Redesigning an antibody Fv against human syntenin 1

The Fv covers a groove between a β-strand and a helix in a PDZ domain of human syntenin 1, along with nearby loops and a neighbouring strand. None of these binders has been made or assayed; structures and binding effects alike are predictions.

Target: GAMDPRTITMHKDSTGHVGFIFKNGKITSIVKDSSAARNGLLTEHNICEINGQNVIGLKDSQIADILSTSGTVVTITIMPAF

Starting Fv: VH: QVQLQESGPGLVKPSETLSLTCTVSGGSISDDDPEWGWIRQPPGKGLEWIGSIDDSGSTNYNPSLKSRVTISVDTSKNQFSLKMNSMTAADTAVYYCARLDEVYDFLRGILPLHYFDYWGQGTLVTVSS VL: QSALTQPPSVSGAPGQRVAISCTGSSANGVDILAAHWYQQLPRTAPKLLIYGGDVRPSGVPDRFSGSQSGTSASLVITGLQPEDEADYFCQSTDVKLNALVFGTGTKVTVL

Folding the sequences together gives this model.
């Protein structure tokens, strides 16, 4: 069946960290003891939206630009990559 | 899959310039995603990144070596190269060429975080009179 | 210049678990950002083992795993086998210098 999207809200810490790594629009790693870990961000999920902005089909550099210019609250919509 | 092969002289005289070439097969050097780099390893020692080059010709060099290193690309031959001036005995090492790929960690800005996914076999360069 | 510190050696018997630490220097502002790991068998080129903290490329056995936290990363080998005897290097990026930095290397010995 269809996989439901999940929306995860995270906060940058005092060093700007949220705590995930991505490649080809897919979350590949969650940093231990991070906002991403505490809020249940999941690996092997595609990044679909960032703070309401659709990022499907964007290059990783474009996704990174959107993330870097966001405020301290980062809300990401994800879907399973399989 | 992608393969890399180093070529060049195995012996270089002190104060002269090392010139190495890496030939890429199973892929194109002009693709806009991967970058291409050089790493060296003195015998029995650890690994040291020398520098890298992207498809636009933009280079990034190890600050400790930057003053004497030039990396360039020849897309017509599917090759990239290393020139290192003013060689000394301390530069004796196995030199590797490698392909760089990237992941993104948005913690500290827009720079991609690179790793080396394919390596050449390495070539020993000895600096001796 | 920035450095990533690894223990010089670790050892284990076949079937055991070994772990290799990789620690960045906080004095230079280097955090472990997406640590990558390479295996170097004797007299061979390094081979990518783990990238992006914990991702295994195709063909790397699942007994190899990675993790990272702040200025530290770890490579774990479970079910240690004789062919795992090699040198292991971590690698990351010093974002202040825009420089790629390798760890000091760890020799794994299988007893």

Numbering is sequential along each chain. Binder residues are marked heavy or light, and all others are the target's. Heavy CDR-H3 lies between the target's Gly19–Lys23 strand and the helix bearing Asp60, Ala64 and Leu67, while light CDR-L2 meets Thr28 and Ser29. Each variant is compared with the baseline, the best design so far.

1. The variant with heavy p.Tyr104Asn and light p.Tyr51Phe is predicted to perform far worse than the baseline. No reliable pose emerges. Heavy Tyr104, in CDR-H3, hydrogen-bonds backbone to backbone with Phe22 and rests against Phe22, Asp60, Ser61 and Ala64. Losing its ring seems costlier than removing the hydroxyl from light Tyr51, a framework residue against Lys23, though the effects are not separated.

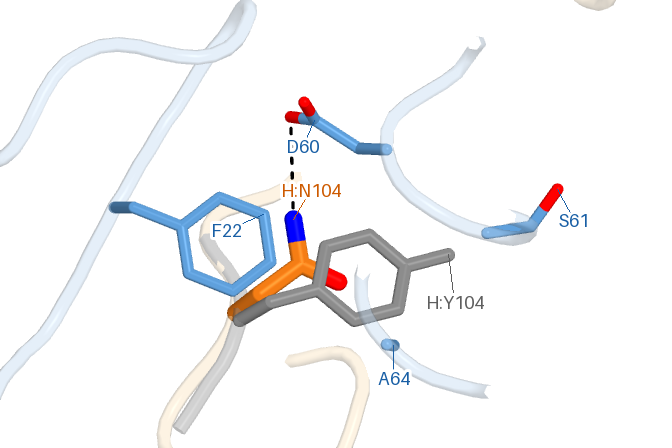
Heavy p.Tyr104Asn beside Phe22, Asp60, Ser61 and Ala64, with the old side chain gray, the new orange and target residues blue. Throughout, dashed lines are the polar contacts of just the one model drawn; the discussion ignores those that don't recur across predictions.

2. Next come light p.Tyr51Arg and p.Asp54Leu, which give a looser predicted binder. Light Leu54 touches Ser29 but cannot make the aspartate's hydrogen bond. Light Arg51 still lies against Lys23, where like charges may repel. Heavy Phe106 gains contact with Val74, evidently without compensating.

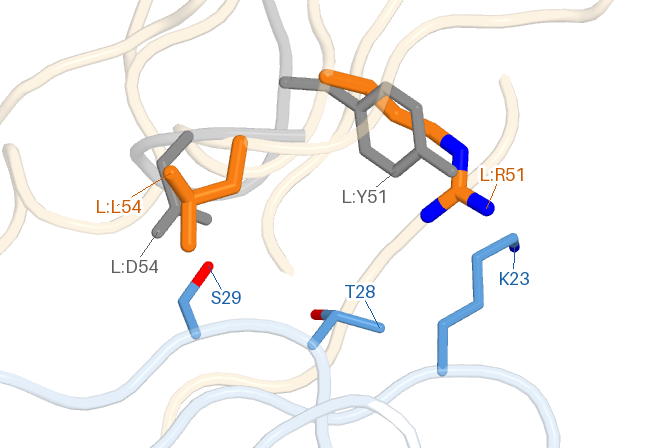
Light p.Asp54Leu and p.Tyr51Arg near Lys23, Thr28 and Ser29.

3. Per the model, heavy p.Asp101Gly with p.Val103Phe probably impairs recognition severely. The complex has no dependable pose. Glycine removes heavy Asp101's salt bridge to Lys23, and phenylalanine may be too large where heavy Val103 fits against Ile21 and Lys23. Either could be responsible.

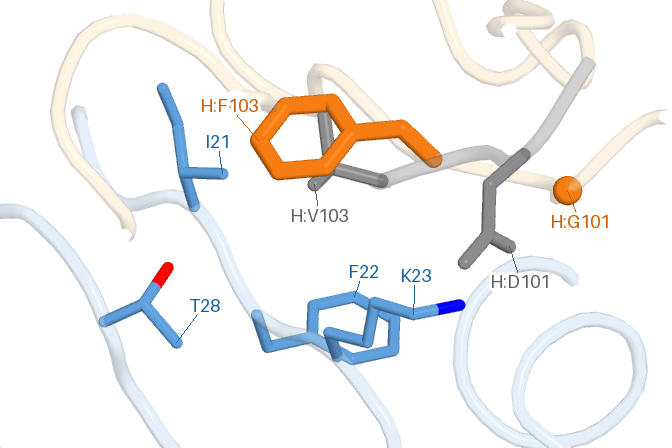
Heavy p.Val103Phe and p.Asp101Gly near Ile21, Phe22, Lys23 and Thr28.

4. Heavy p.Arg108Lys with p.Tyr115Leu is predicted to be strongly affinity-reducing. The Fv cannot be placed with confidence. In the baseline, heavy Arg108 only grazes Thr15 and His17, and heavy Tyr115 grazes Lys23, so the contacts do not explain so large a loss.

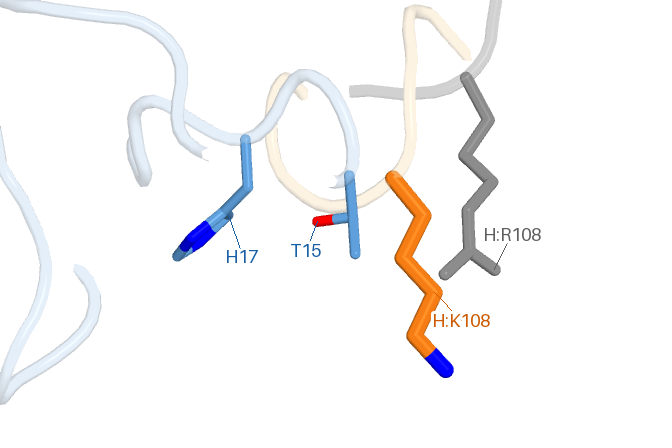
Heavy p.Arg108Lys near Thr15 and His17.

5. Heavy p.Tyr104Leu with light p.Gly52Asn makes predicted binding much weaker. Again the pose is unresolved. Leucine is hydrophobic but may not span strand and helix as the tyrosine ring does. Light Gly52, in CDR-L2, hydrogen-bonds to Ser29 through its backbone, and a side chain there could crowd the contact.

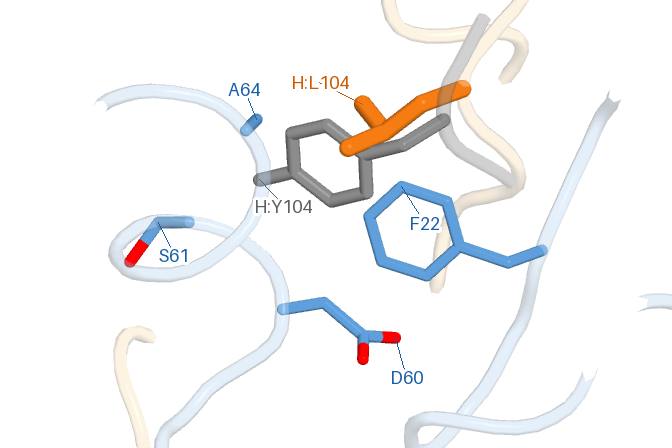
Heavy p.Tyr104Leu near Phe22, Asp60, Ser61 and Ala64.

6. The variant with heavy p.Leu107Thr and light p.Ala34Trp is predicted to outperform the baseline, and replaces it. Heavy Thr107 only brushes His17 and Val18, whereas the leucine leaned on His17. In CDR-L1, light Ala34 scarcely reached Ile21, but tryptophan covers Ile21, Ser29 and Val31. Heavy Asp33 also gains a salt bridge to Lys59. Burying that largely nonpolar patch plausibly helps, though neither change can be credited alone.

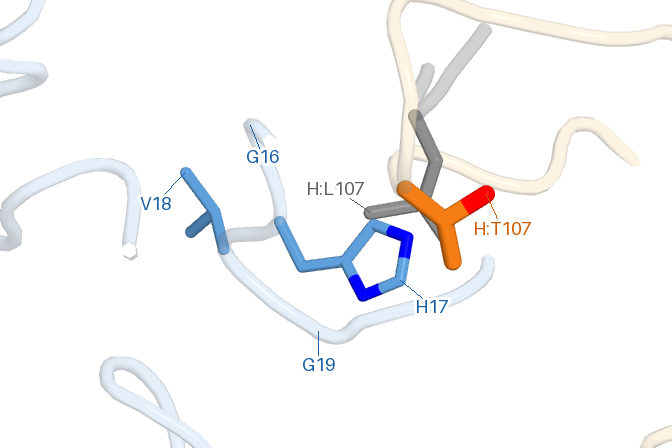
Heavy p.Leu107Thr near Gly16, His17, Val18 and Gly19.

7. With light p.Trp34Val and p.Asp54Thr, predicted binding is about as tight as the baseline's, which stays. Light Val34 keeps only Ile21. Light Thr54 gives up the Ser29 hydrogen bond, while light Val55 settles against Thr28. Neither the full tryptophan ring nor that bond appears essential.

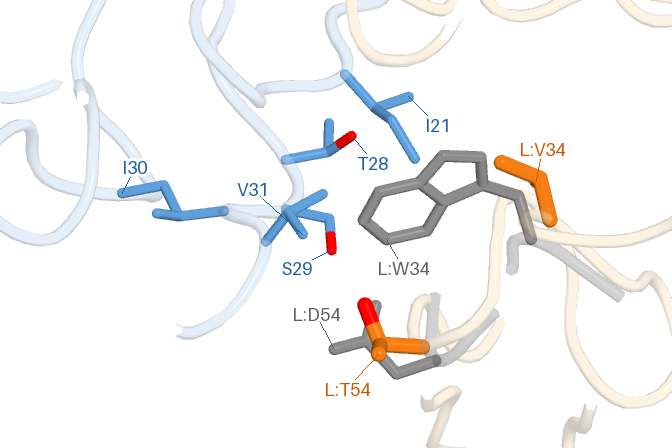
Light p.Trp34Val and p.Asp54Thr near Ile21, Thr28, Ser29 and Val31.

8. In the model, heavy p.Asp33Asn with p.Tyr104Arg probably damages recognition badly. Heavy Asn33, in CDR-H1, is uncharged and loses the Lys59 salt bridge. Heavy Arg104 keeps the backbone bond to Phe22 and touches Phe22 and Ser61, but leaves Asp60 and Ala64, and heavy Ile110 loses Leu67. This suggests that the backbone bond needs the support of a ring against the helix.

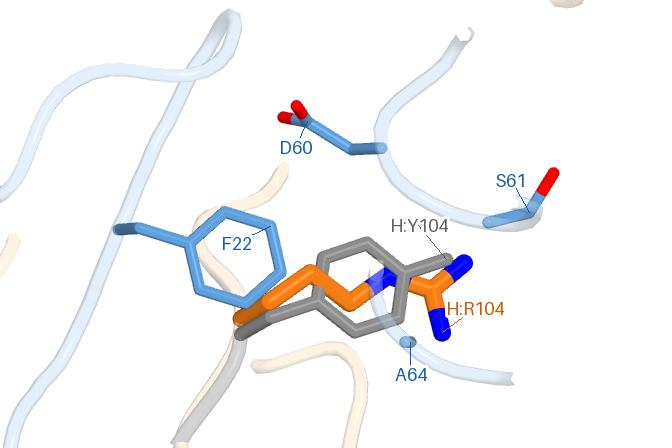
Heavy p.Tyr104Arg near Phe22, Asp60, Ser61 and Ala64.

9. Heavy p.Tyr104Arg with p.Tyr115Glu is computed to be sharply affinity-reducing. No credible pose results. Besides the ring at heavy 104, this removes heavy Tyr115, which hydrogen-bonds to Lys23 in the current baseline. Offering that lysine an acidic partner does not rescue the variant.

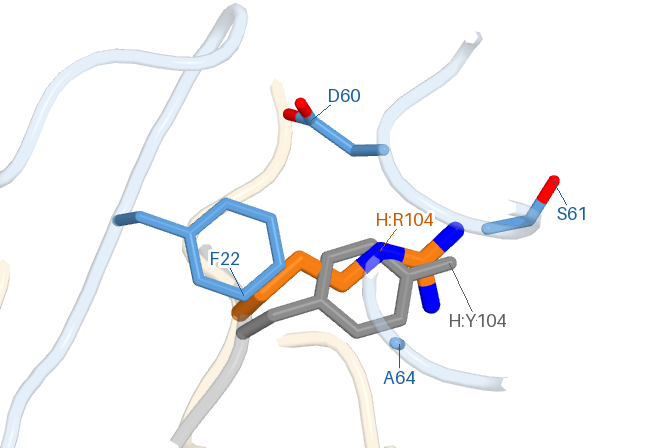
Heavy p.Tyr104Arg, from the variant also carrying heavy p.Tyr115Glu, near Phe22, Asp60, Ser61 and Ala64.

10. Heavy p.Asp33Gln with p.Val103Trp greatly weakens predicted binding. The Fv's placement becomes uncertain. Glutamine cannot form a salt bridge with Lys59, but the starting design managed without one from heavy 33. That points more to tryptophan crowding the valine's place against Ile21 and Lys23.

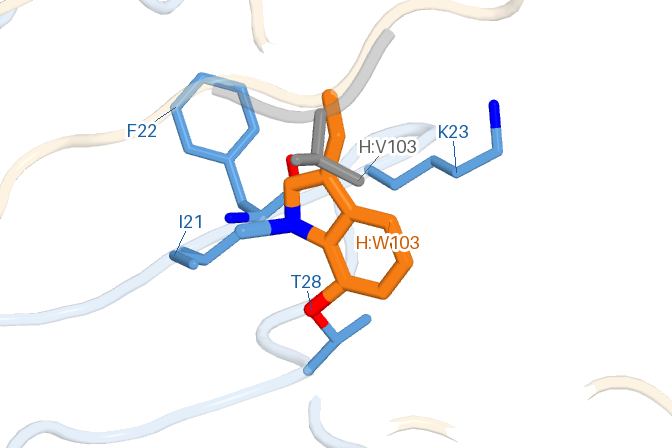
Heavy p.Val103Trp near Ile21, Phe22, Lys23 and Thr28.

11. The variant with heavy p.Val103Tyr and light p.Tyr51Arg is expected to fall far below the baseline. It has no trustworthy pose. Both original residues lie against Lys23, so that region probably suffers from added bulk, added positive charge, or both.

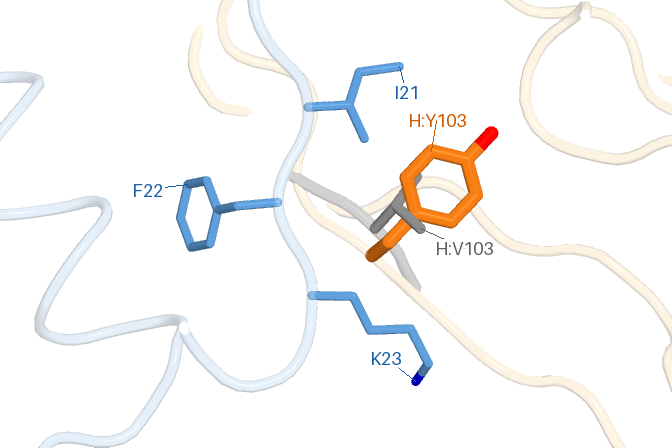
Heavy p.Val103Tyr near Ile21, Phe22 and Lys23.

12. Heavy p.Glu102Ser with light p.Trp34Val gives a predicted binder about as tight as the baseline, and is not carried forward. Heavy 102 hydrogen-bonds to Lys23 through its backbone, which serine does too. Light Val34 again retains Ile21 while giving up Ser29 and Val31, suggesting that a modest hydrophobic side chain suffices.

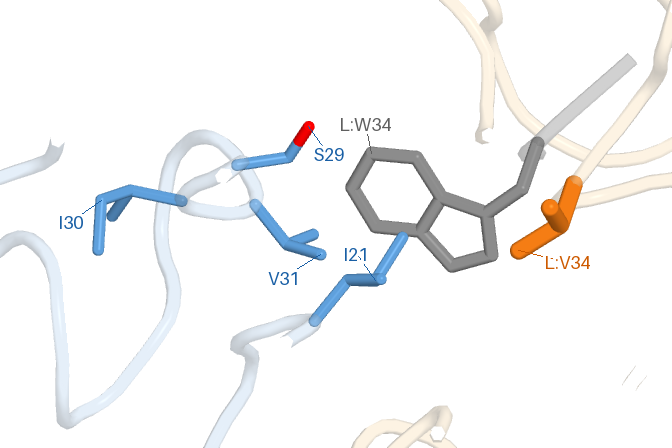
Light p.Trp34Val near Ile21, Ser29, Ile30 and Val31.

13. Per the model, heavy p.Arg108Val with p.Gly109Arg probably enhances recognition, and this becomes the baseline. Heavy Arg108 lay against His17, whereas valine only skims Lys12, Gly16 and His17. Heavy Gly109 grazed Gly16, and its replacement makes no lasting contact. Heavy Phe106 loses Lys12, but heavy Thr107 gains a backbone-to-backbone hydrogen bond with Val18. The benefit may therefore come from how the loop sits.

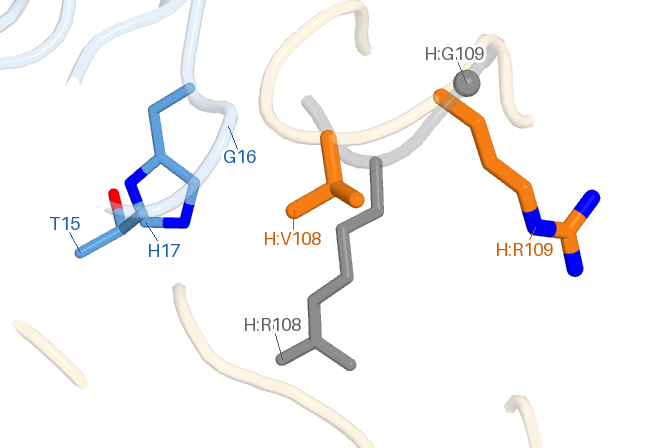
Heavy p.Arg108Val and p.Gly109Arg near Thr15, Gly16 and His17.

14. Heavy p.Val103Phe with p.Thr107Leu is predicted to be severely affinity-reducing. No convincing pose is found. Heavy Thr107 had been touching His17 and bonding to Val18, but leucine was accommodated here in the starting design. The likelier cause is heavy 103, where every aromatic tried has accompanied a large loss.

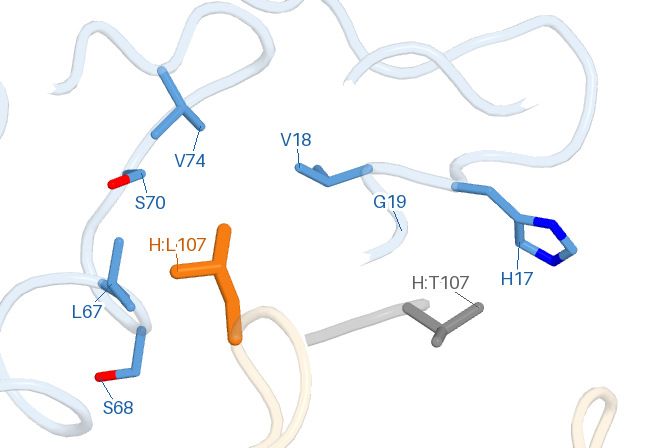
Heavy p.Thr107Leu, laid onto the earlier design's pose, near His17, Val18, Gly19 and Leu67.

15. Heavy p.Thr107Arg with light p.Tyr51Arg makes predicted binding weaker. Heavy Arg107 preserves both the His17 contact and the Val18 backbone bond, and heavy Phe106 regains Lys12. Light Arg51 only brushes Lys23 and Thr28. Charge repulsion from Lys23 would fit all three variants with this arginine, although it never appears alone.

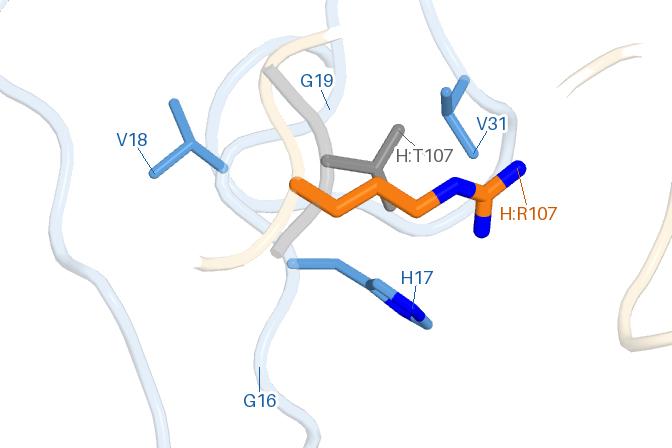
Heavy p.Thr107Arg near Gly16, His17, Val18 and Gly19.

16. The variant with heavy p.Ile110Thr and light p.Gly52Ser is predicted to do far worse than the baseline. Its pose cannot be settled. Heavy Ile110 sits against Phe22, Ala64, Leu67 and Ser68, a mostly hydrophobic surface that smaller, polar threonine should cover poorly. Light Gly52 by now only grazes Ser29, but both variants replacing it fare badly, so it may share responsibility.

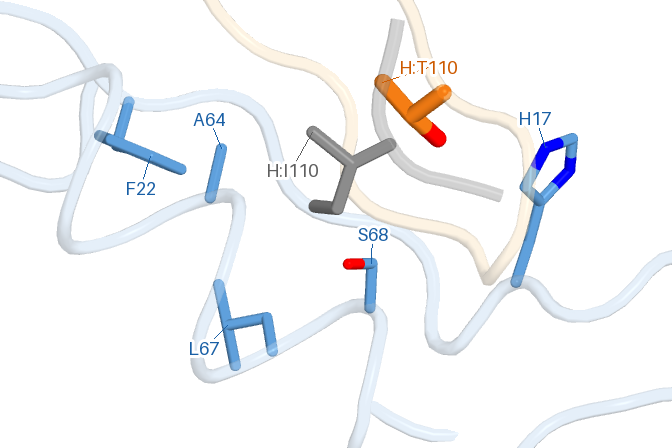
Heavy p.Ile110Thr near Phe22, Ala64, Leu67 and Ser68.

17. Heavy p.Asp105Leu with light p.Thr93Asp gives a tighter predicted binder, and both changes are kept. Heavy 105 lies against Ile21 before and after, and leucine should suit that nonpolar neighbour better than a carboxylate. Light 93, in CDR-L3, has no persistent target contact either way, though an indirect contribution is possible. Heavy Phe106 regains Lys12, while light Tyr51 loses Lys23.

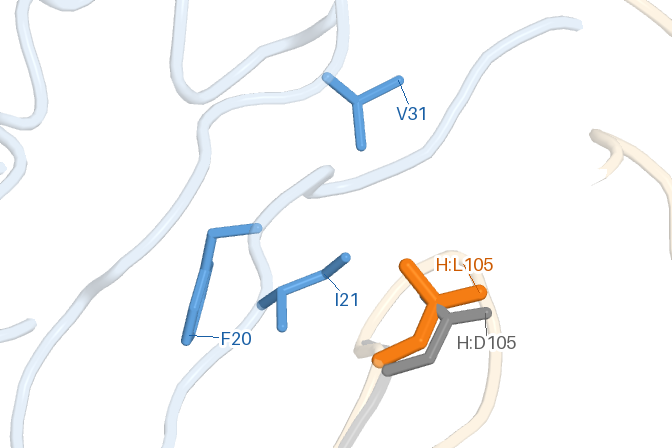
Heavy p.Asp105Leu near Phe20, Ile21 and Val31.

This last variant is the best overall, with a confidently modelled interface and far better predicted binding than the start. It carries heavy p.Asp105Leu, p.Leu107Thr, p.Arg108Val and p.Gly109Arg, and light p.Ala34Trp and p.Thr93Asp.

Final Fv: VH: QVQLQESGPGLVKPSETLSLTCTVSGGSISDDDPEWGWIRQPPGKGLEWIGSIDDSGSTNYNPSLKSRVTISVDTSKNQFSLKMNSMTAADTAVYYCARLDEVYLFTVRILPLHYFDYWGQGTLVTVSS VL: QSALTQPPSVSGAPGQRVAISCTGSSANGVDILWAHWYQQLPRTAPKLLIYGGDVRPSGVPDRFSGSQSGTSASLVITGLQPEDEADYFCQSDDVKLNALVFGTGTKVTVL

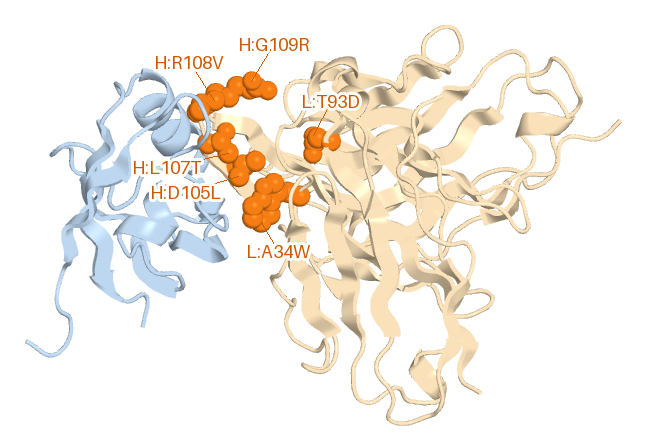
The final complex, target pale blue and binder pale orange, with side chains that differ from the start as orange spheres.

For this target, the predictions favor a CDR-H3 that pairs with the exposed backbone and fills the groove. Heavy Tyr104, Phe106 and Thr107 make backbone bonds to Phe22, Gly19 and Phe20, and Val18, respectively. The preferred side chains are tyrosine at heavy 104 and isoleucine at heavy 110, both bridging strand and helix. Heavy Phe106, never varied, covers Val18, Phe20, Leu67 and Val74. Around Ile21, the predictions favor compact valine at heavy 103, leucine at heavy 105, and tryptophan or valine at light 34.

At the rim, the best design meets Lys23 with heavy Asp101 and Tyr115, and Lys59 with heavy Asp32, while heavy 102 and light 54 tolerate small polar replacements. Since every change came paired, the warnings are inferences: avoid aromatics at heavy 103, loss of the ring at heavy 104, a small polar residue at heavy 110, a side chain at light 52, and positive charge at light 51 beside Lys23.